# Fitting an antibody to a helix-turn-helix domain

How does an antibody grip a surface that mixes charged side chains, exposed backbone and small patches of nonpolar carbon? Any polar group it covers gives up water and needs a new partner, while nonpolar patches call for a close fit in shape. Our target, a bacterial Cro/C1-type HTH DNA-binding domain-containing protein, poses both problems.

Target sequence: MMSEKIRLVLAKKDKSKAWLADQLGWSTSNLYNKFKRDNFSEKELVEIAKVLDCKFEANFVLNDSGEKF

Starting antibody Fv: VH: QVQLVQSGAEVKKPGASVKVSCKASGYTLTRYPISWVRQAPGQGLEWMGWISALLRRANYAQKLQGRVTMTTDTSTSTAYMELRSLRSDDTAVYYCARLDLSGGIGYALWGRGTLVTVSS VL: DIQMTQSPSSVSASVGDRVTITCRASQGIRNVLAWYQQKPGKAPKLLIYAASSLQSGVPSRFSGSGSGTDFTLTISSLQPEDFATYYCQQLFDLPTTFGGGTKVEIK

Computed backbone of the complex, before any changes:
Amino acid sequence: MMSEKIRLVLAKKDKSKAWLADQLGWSTSNLYNKFKRDNFSEKELVEIAKVLDCKFEANFVLNDSGEKF
Amino acid sequence: QVQLVQSGAEVKKPGASVKVSCKASGYTLTRYPISWVRQAPGQGLEWMGWISALLRRANYAQKLQGRVTMTTDTSTSTAYMELRSLRSDDTAVYYCARLDLSGGIGYALWGRGTLVTVSS
Amino acid sequence: DIQMTQSPSSVSASVGDRVTITCRASQGIRNVLAWYQQKPGKAPKLLIYAASSLQSGVPSRFSGSGSGTDFTLTISSLQPEDFATYYCQQLFDLPTTFGGGTKVEIK
């Protein structure tokens, strides 16, 4: 899910996964494994968004009240 | 013109520290991380670590952990590498380098190097 | 750590010779490998990235091949300015590591 969105942004900006790994200070192997398993943490997604010059937003919205956290 | 401009040569005693600077010129320091690579006389290349001004985070080679600190100053567009508790086998040329702007996988931009000589 | 074993350590060659330098990774690195040329007193110069892609401004006599663990840099017709030391680098895993170098010198 997030892996696909990150791939789309990389394609839009004409950047490789290896480039992204370097920008993050990650091994290329680690980044490939994250894409394979789609297991990015929130902290990782925040850093990826900074590198890609994007906003990352996530909320819990209560079904009974609509309150956002 | 995009370039990395390094500070001049240094001579140090064992036990001292050295801080080498690397000024990013022609581009914004926060757009690309800086890697540091050293080369002892007549020897090969050794990666020391990496720093991102954007992420405010550095990664160091394990063998140097505890002796090296990498920092950036975005107001002067300069990266720094400090190596402490110097030994004679730290005598080397110290380079800063980064990836190509096109997103290629390799260090396309290098500073000219800073010779650090550690002698008793 | 991924070790990069480069061979030969030196080669004596004449202008016009075909020179082949090999680099072997201790484990698979896909194509995440770069080749550099270094002359005395100078910083390394990137020649090849992604194992086989020629860096802008590098003469076409330089070529790279390989994937996985075995990689080759070829100089098809050696020129006087090509006498230098050549290094491979894997950028697949941290720490990124370099081969020990191959010195190409005049026969």

All structures and binding effects here come from computation rather than experiment. Heavy-chain residues carry the prefix H:, light-chain residues L:, and target residues none; numbering runs sequentially along each chain.

At the start, the heavy chain covers the target's A18–L24 helix and the adjoining G25, with CDR-H2 reaching a second helix at E47, K50 and V51. The light chain meets the stretch from W26 to Y32. Each candidate is compared with the working design, the best so far.

## The heavy chain around D22 and Q23

Candidate 1 combines H:P33V and L:V32L, and the model says they greatly weaken the interface. H:P33, in CDR-H1, rests against Q23, while L:V32, in CDR-L1, only grazes T28. The variant cannot be placed reliably on the target, so its contacts are unknown. Valine frees a backbone that proline restrains, and leucine needs more room; either could matter.

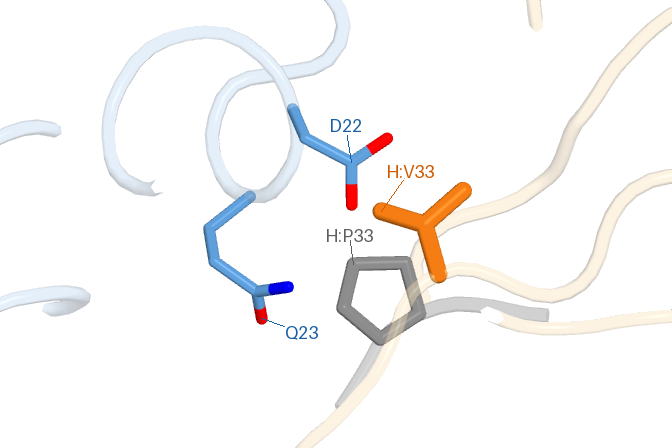
H:P33V near D22 and Q23, with the old side chain in gray, the new one in orange and target residues in blue. Each close-up shows one of several predicted models, with close polar atoms joined by dashes; the discussion ignores those that don't recur across predictions.

Candidate 2, the H:S52A and H:S102D variant, shows much poorer predicted binding. H:S52 in CDR-H2 lightly touches Q23, and H:S102 in CDR-H3 brushes D14 and K15. No dependable complex emerges, and such faint contacts do not explain why. The lost hydroxyl may support its own loop, or the new carboxylate may be repelled by D14.

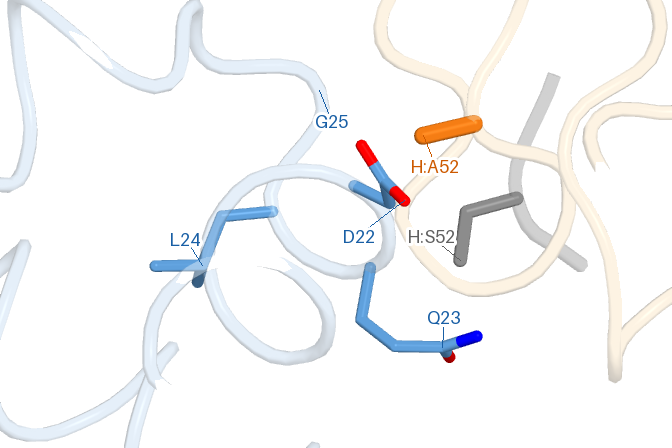
H:S52A beside target residues D22 to G25.

Following H:P33D and H:L99F in candidate 3, the target is expected to be bound far less well. The original residues lie against Q23 and D22 respectively, and the variant's position is uncertain. Plausibly, aspartate brings like charge too near D22, or phenylalanine crowds this helix from CDR-H3.

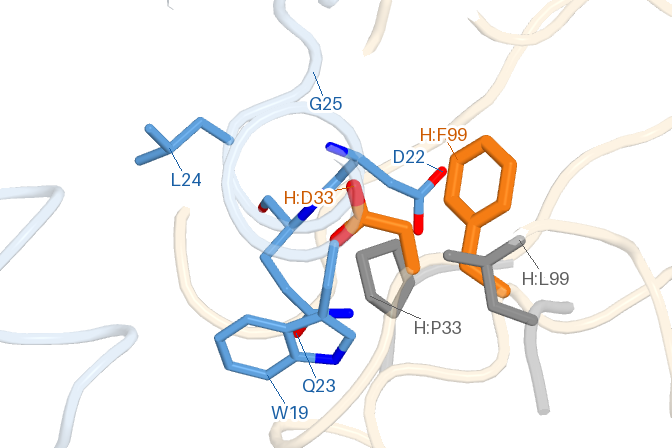
H:P33D and H:L99F laid onto the earlier pose, near W19, D22 and Q23.

## CDR-L3 and the neighboring heavy-chain loops

In candidate 4, the H:I105G and L:L91I changes are roughly neutral for predicted binding, and neither is kept. Glycine gives up the contact of H:I105 with A18, which therefore seems dispensable. In CDR-L3, L:I91 retains the hydrogen bond to T28. That bond uses the binder's backbone, so it can survive a change of side chain.

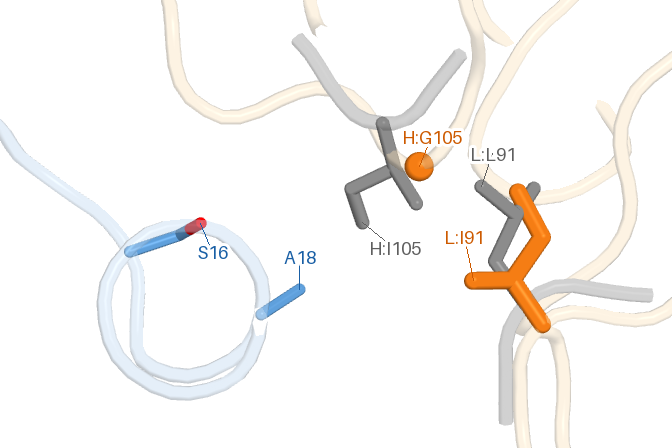
L:L91I and H:I105G, with target residues S16 and A18.

Candidate 5 carries H:L99S and L:F92W, which the model says greatly strengthen the interface. Where leucine merely leans on D22, serine makes a hydrogen bond, a more natural partnership for an acidic residue. Tryptophan keeps the backbone pairing and packing of L:F92 with T28 and S29, and its larger ring also reaches Y32. Both changes make chemical sense, though their shares cannot be separated. Both enter the working design.

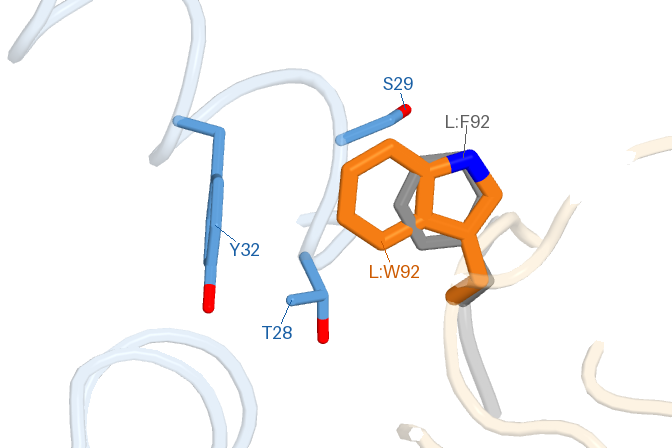
L:F92W against T28, S29 and Y32.

Candidate 6, the H:P33G and L:W92F variant, shows reduced predicted binding. Glycine loses the Q23 contact, and phenylalanine still holds T28 and S29 but falls short of Y32. The hydrogen bond from H:W50 to the D22 backbone also disappears, although H:W50 itself is unchanged. The loss could arise on either chain.

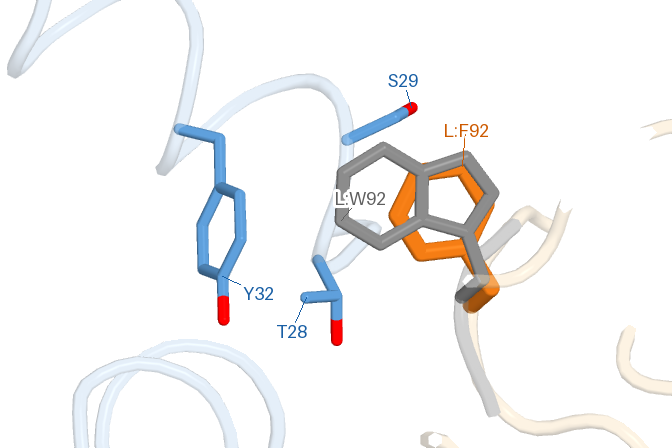
L:W92F beside T28, S29 and Y32.

## CDR-H1, CDR-H2 and the two helices beneath them

Following H:L54W and H:G104V in candidate 7, the modelled hold on the target is far weaker. H:L54 sits against K50 and V51, whereas H:G104 has no lasting target contact. The variant finds no convincing placement. Tryptophan may be too large, or CDR-H3 may need a backbone shape that glycine allows and valine resists.

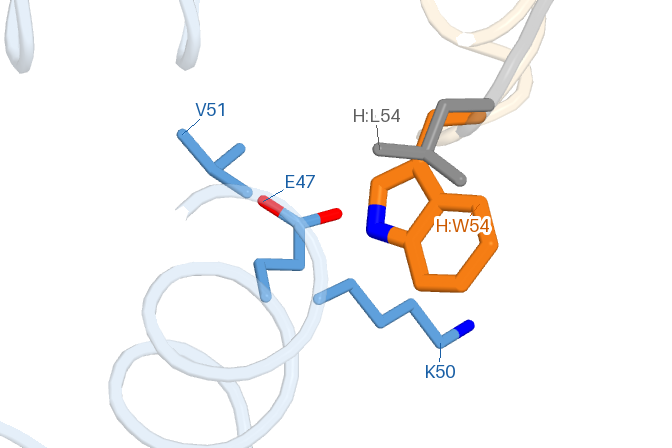
H:L54W laid onto the earlier pose, near E47, K50 and V51.

In candidate 8, the H:P33F and L:D93N changes badly hurt predicted binding. They replace the proline against Q23 and the aspartate that hydrogen-bonds to S29, and the resulting complex is too uncertain to read. Asparagine can still form hydrogen bonds but lacks the charge; phenylalanine probably fits a proline-sized space poorly.

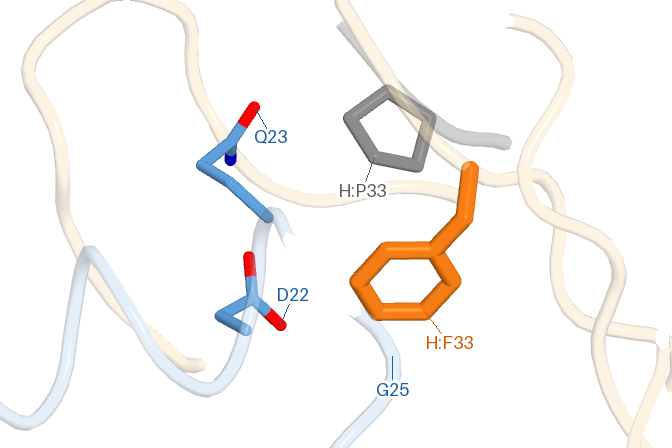
H:P33F near D22, Q23 and G25.

Candidate 9 pairs H:L55D with H:L101A, and the model says the interface is much weaker. H:L101 by now only brushes K15, but H:L55 nestles among L24, E47, K50 and V51. With no trustworthy structure, we can only infer the cause: aspartate would remove nonpolar packing and put negative charge next to E47.

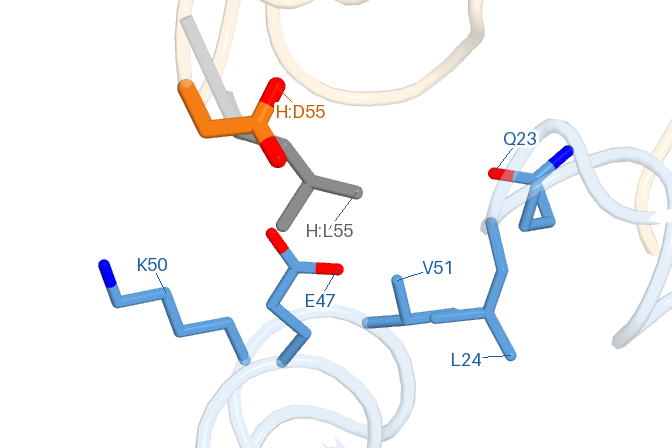
H:L55D laid onto the earlier pose, among L24, E47, K50 and V51.

Candidate 10, the H:Y32G and H:P33K variant, shows sharply reduced predicted binding. H:32 grazes Q23 both before and after. Lysine trades proline's Q23 contact for packing against D22 and G25, plus a salt bridge and a hydrogen bond to D22, the latter through the target's backbone. H:I105 also gains contact with W19.

However, H:W50 loses its bond to the D22 backbone and its contact with L24, and H:N59 loses its bond to the G25 backbone. An attractive new salt bridge apparently cannot pay for a disturbed CDR-H2.

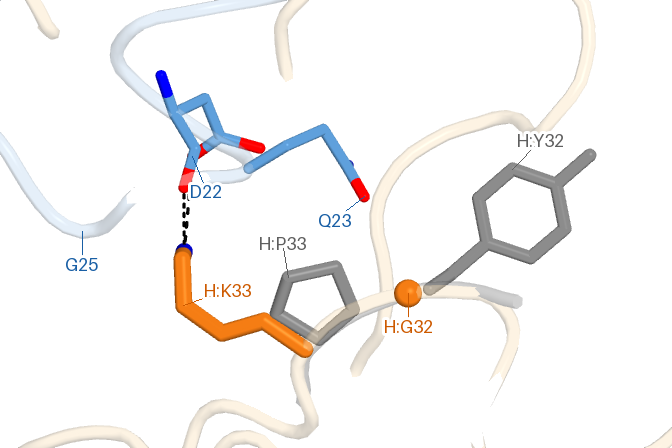
H:P33K and H:Y32G beside D22, Q23 and G25.

Following H:W50Y and H:R57N in candidate 11, the target is predicted to be bound much more weakly. H:W50 bonds to the D22 backbone and covers L24 and G25; H:R57 bonds to the L24 backbone and forms a salt bridge with E47. The variant has no well-defined binding position. Tyrosine offers its donor in a different place, and asparagine lacks arginine's length and charge, so both anchors may suffer.

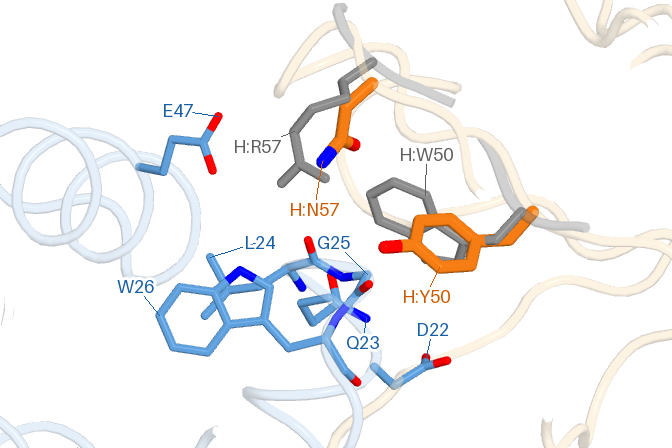
H:W50Y and H:R57N laid onto the earlier pose, near D22 to W26 and E47.

## The light chain around T28 and Y32

In candidate 12, the H:S102R and L:V32F changes help predicted binding. L:V32 at this point rests against T28, and phenylalanine extends that contact to A18 and Y32, bridging neighboring helices. H:102 exchanges faint contacts with D14 and K15 for equally faint ones with S16 and W19. The aromatic ring is the likelier contributor, although it is not tested alone. Both substitutions join the working design.

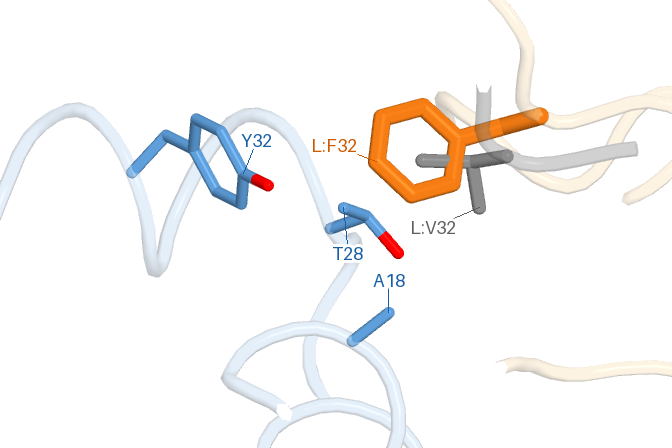
L:V32F against A18, T28 and Y32.

Candidate 13 introduces L:F32W and L:D93L, which the model says severely weaken the interface. Tryptophan touches A18, T28 and Y32 just as phenylalanine does, gaining no new partner. L:D93, now hydrogen-bonded to both S27 and S29, becomes a leucine that only skims them. Leaving those serines without their polar partner is the most visible cost.

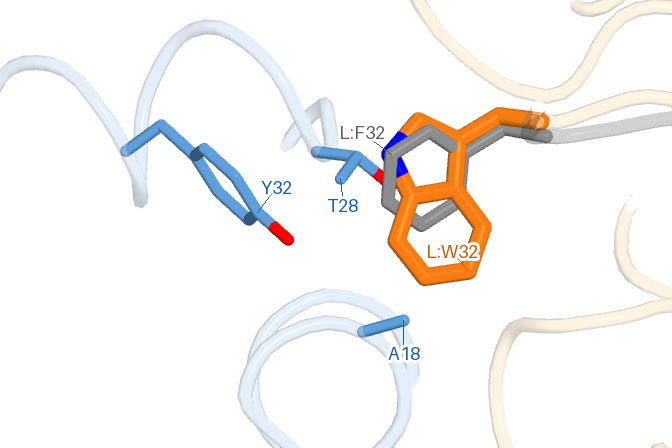
L:F32W beside A18, T28 and Y32.

## CDR-H2 and the tip of CDR-H3

Candidate 14, the H:L55D and H:L101Y variant, shows much lower predicted binding and no credible placement. H:L101 has only a glancing contact with W19, whereas H:L55 still occupies the patch formed by L24, E47, K50 and V51. Since the same aspartate appears in candidate 9 with a different partner, suspicion falls on it, though H:L101 changes both times.

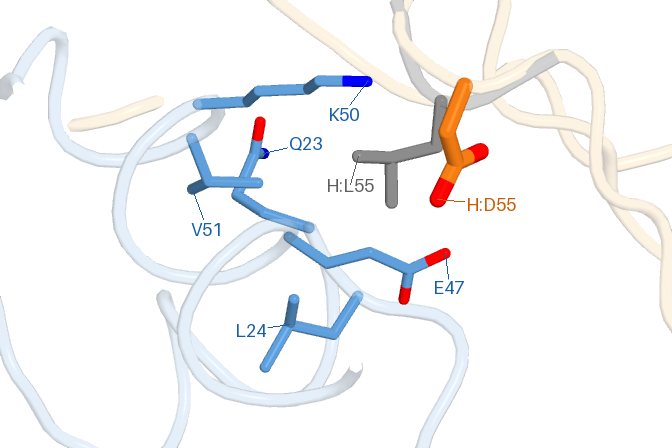
H:L55D laid onto the earlier pose, near L24, E47, K50 and V51.

Following H:L55F and H:G103L in candidate 15, the target is expected to be held far more weakly. Phenylalanine keeps L24, E47 and V51 but loses K50. At H:103, leucine adds slight contact with A18 and W19 to glycine's brush with S16. These modest differences do not fully explain the drop; a flat ring may fit less well than leucine, or the bulkier H:103 may strain its loop.

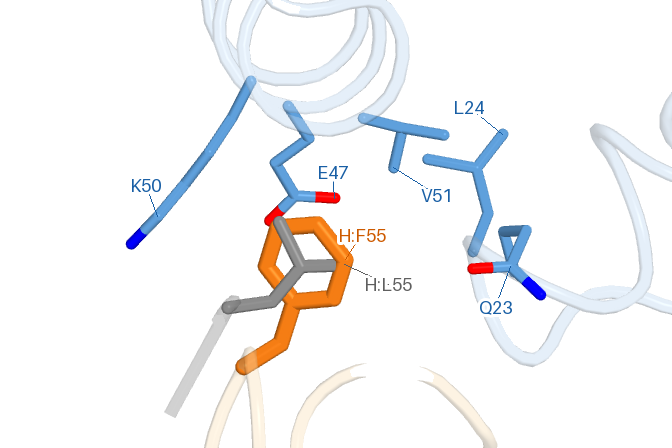
H:L55F among L24, E47, K50 and V51.

In candidate 16, the H:R57N and H:G103Y changes greatly hurt predicted binding. Asparagine loses both the L24 backbone bond and the E47 salt bridge, leaving only a faint touch on E47. Tyrosine, replacing a glycine that skims S16, lies against D14 and hydrogen-bonds to it. That peripheral gain seems unable to replace an arginine linking two helices, and tyrosine's bulk may carry its own cost.

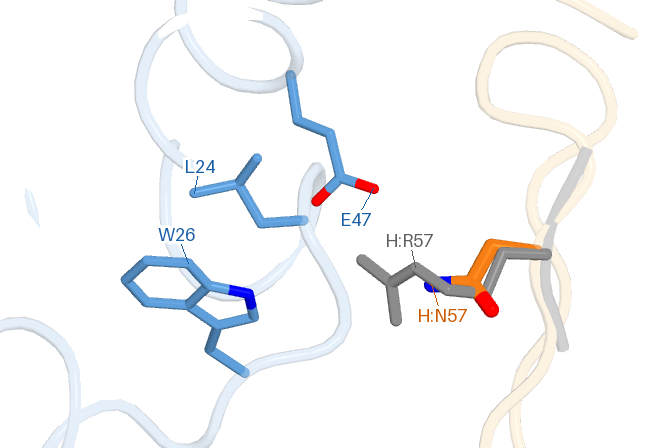
H:R57N near L24, W26 and E47.

Candidate 17 carries H:R102Y and H:G103S, and the model says the interface stays about as strong, so neither is adopted. Tyrosine grazes S16 and W19 as arginine does, suggesting that this position does not depend on charge. H:S103 goes beyond glycine's light contact, using its backbone to bond with S16 and with the W19 backbone. Exposed hydrogen bonds may add little because they replace bonds to water.

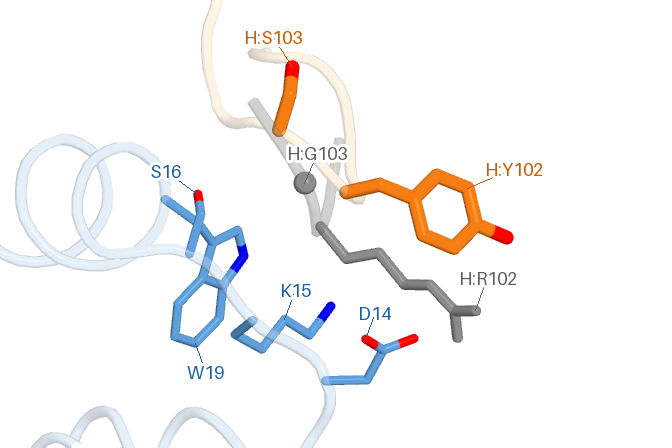
H:G103S and H:R102Y near D14, K15, S16 and W19.

Candidate 18, the H:R57P and H:L101W variant, shows greatly reduced predicted binding, and its position on the target is unresolved. Proline cannot supply arginine's bonds to L24 and E47, and may distort CDR-H2. Tryptophan also adds bulk where H:L101 just reaches W19.

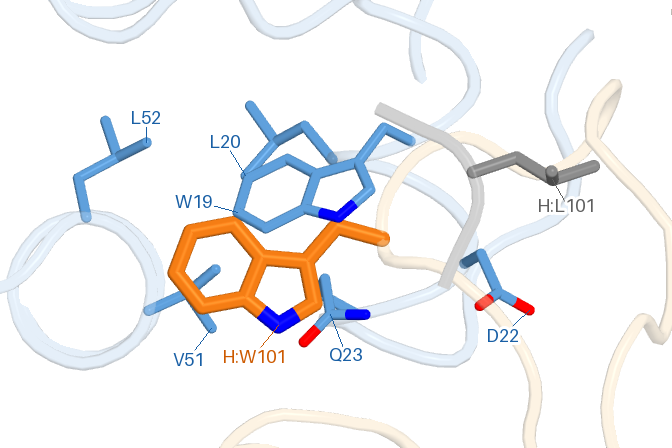
H:L101W laid onto the earlier pose, near W19, L20, D22, Q23 and V51.

## What the target asks of a binder

The best design overall is candidate 12, which carries H:L99S, H:S102R, L:V32F and L:F92W. It is predicted to bind far better than the starting antibody, and its interface is modelled with confidence.

Final sequence: VH: QVQLVQSGAEVKKPGASVKVSCKASGYTLTRYPISWVRQAPGQGLEWMGWISALLRRANYAQKLQGRVTMTTDTSTSTAYMELRSLRSDDTAVYYCARSDLRGGIGYALWGRGTLVTVSS VL: DIQMTQSPSSVSASVGDRVTITCRASQGIRNFLAWYQQKPGKAPKLLIYAASSLQSGVPSRFSGSGSGTDFTLTISSLQPEDFATYYCQQLWDLPTTFGGGTKVEIK

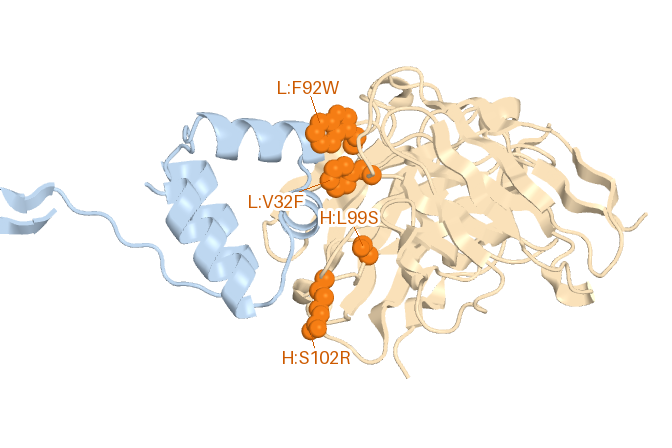
The final complex, with the target in pale blue, the binder in pale orange and side chains that differ from the start as orange spheres.

Because substitutions come in pairs, preferences at single positions remain inferences. On the light chain, the predictions favor aromatic rings that reach the target's Y32: phenylalanine at L:32 and tryptophan at L:92. Around them, the backbones of L:91 and L:92 bond to the T28–S29 segment, L:D93 supplies an acceptor for S27 and S29, L:L94 covers W26 and S27, and L:R30 flanks Y32.

On the heavy chain, they favor keeping the donors H:W50, H:R57 and H:N59 for the exposed backbone of D22, L24 and G25, with arginine also pairing with E47. Leucines at H:54 and H:55 suit the patch around V51, and compact H:P33 suits Q23. Serine is favored at H:99, although its bond to D22 is not evident in the final model. H:102 and H:105 appear more tolerant.

The predictions argue against replacing H:P33 or H:R57, placing an acid or a ring at H:55, removing the carboxylate at L:93, or crowding H:103 and H:104. What they favor is broader packing near T28 and Y32 with the hydrogen bonds of CDR-H2 left intact.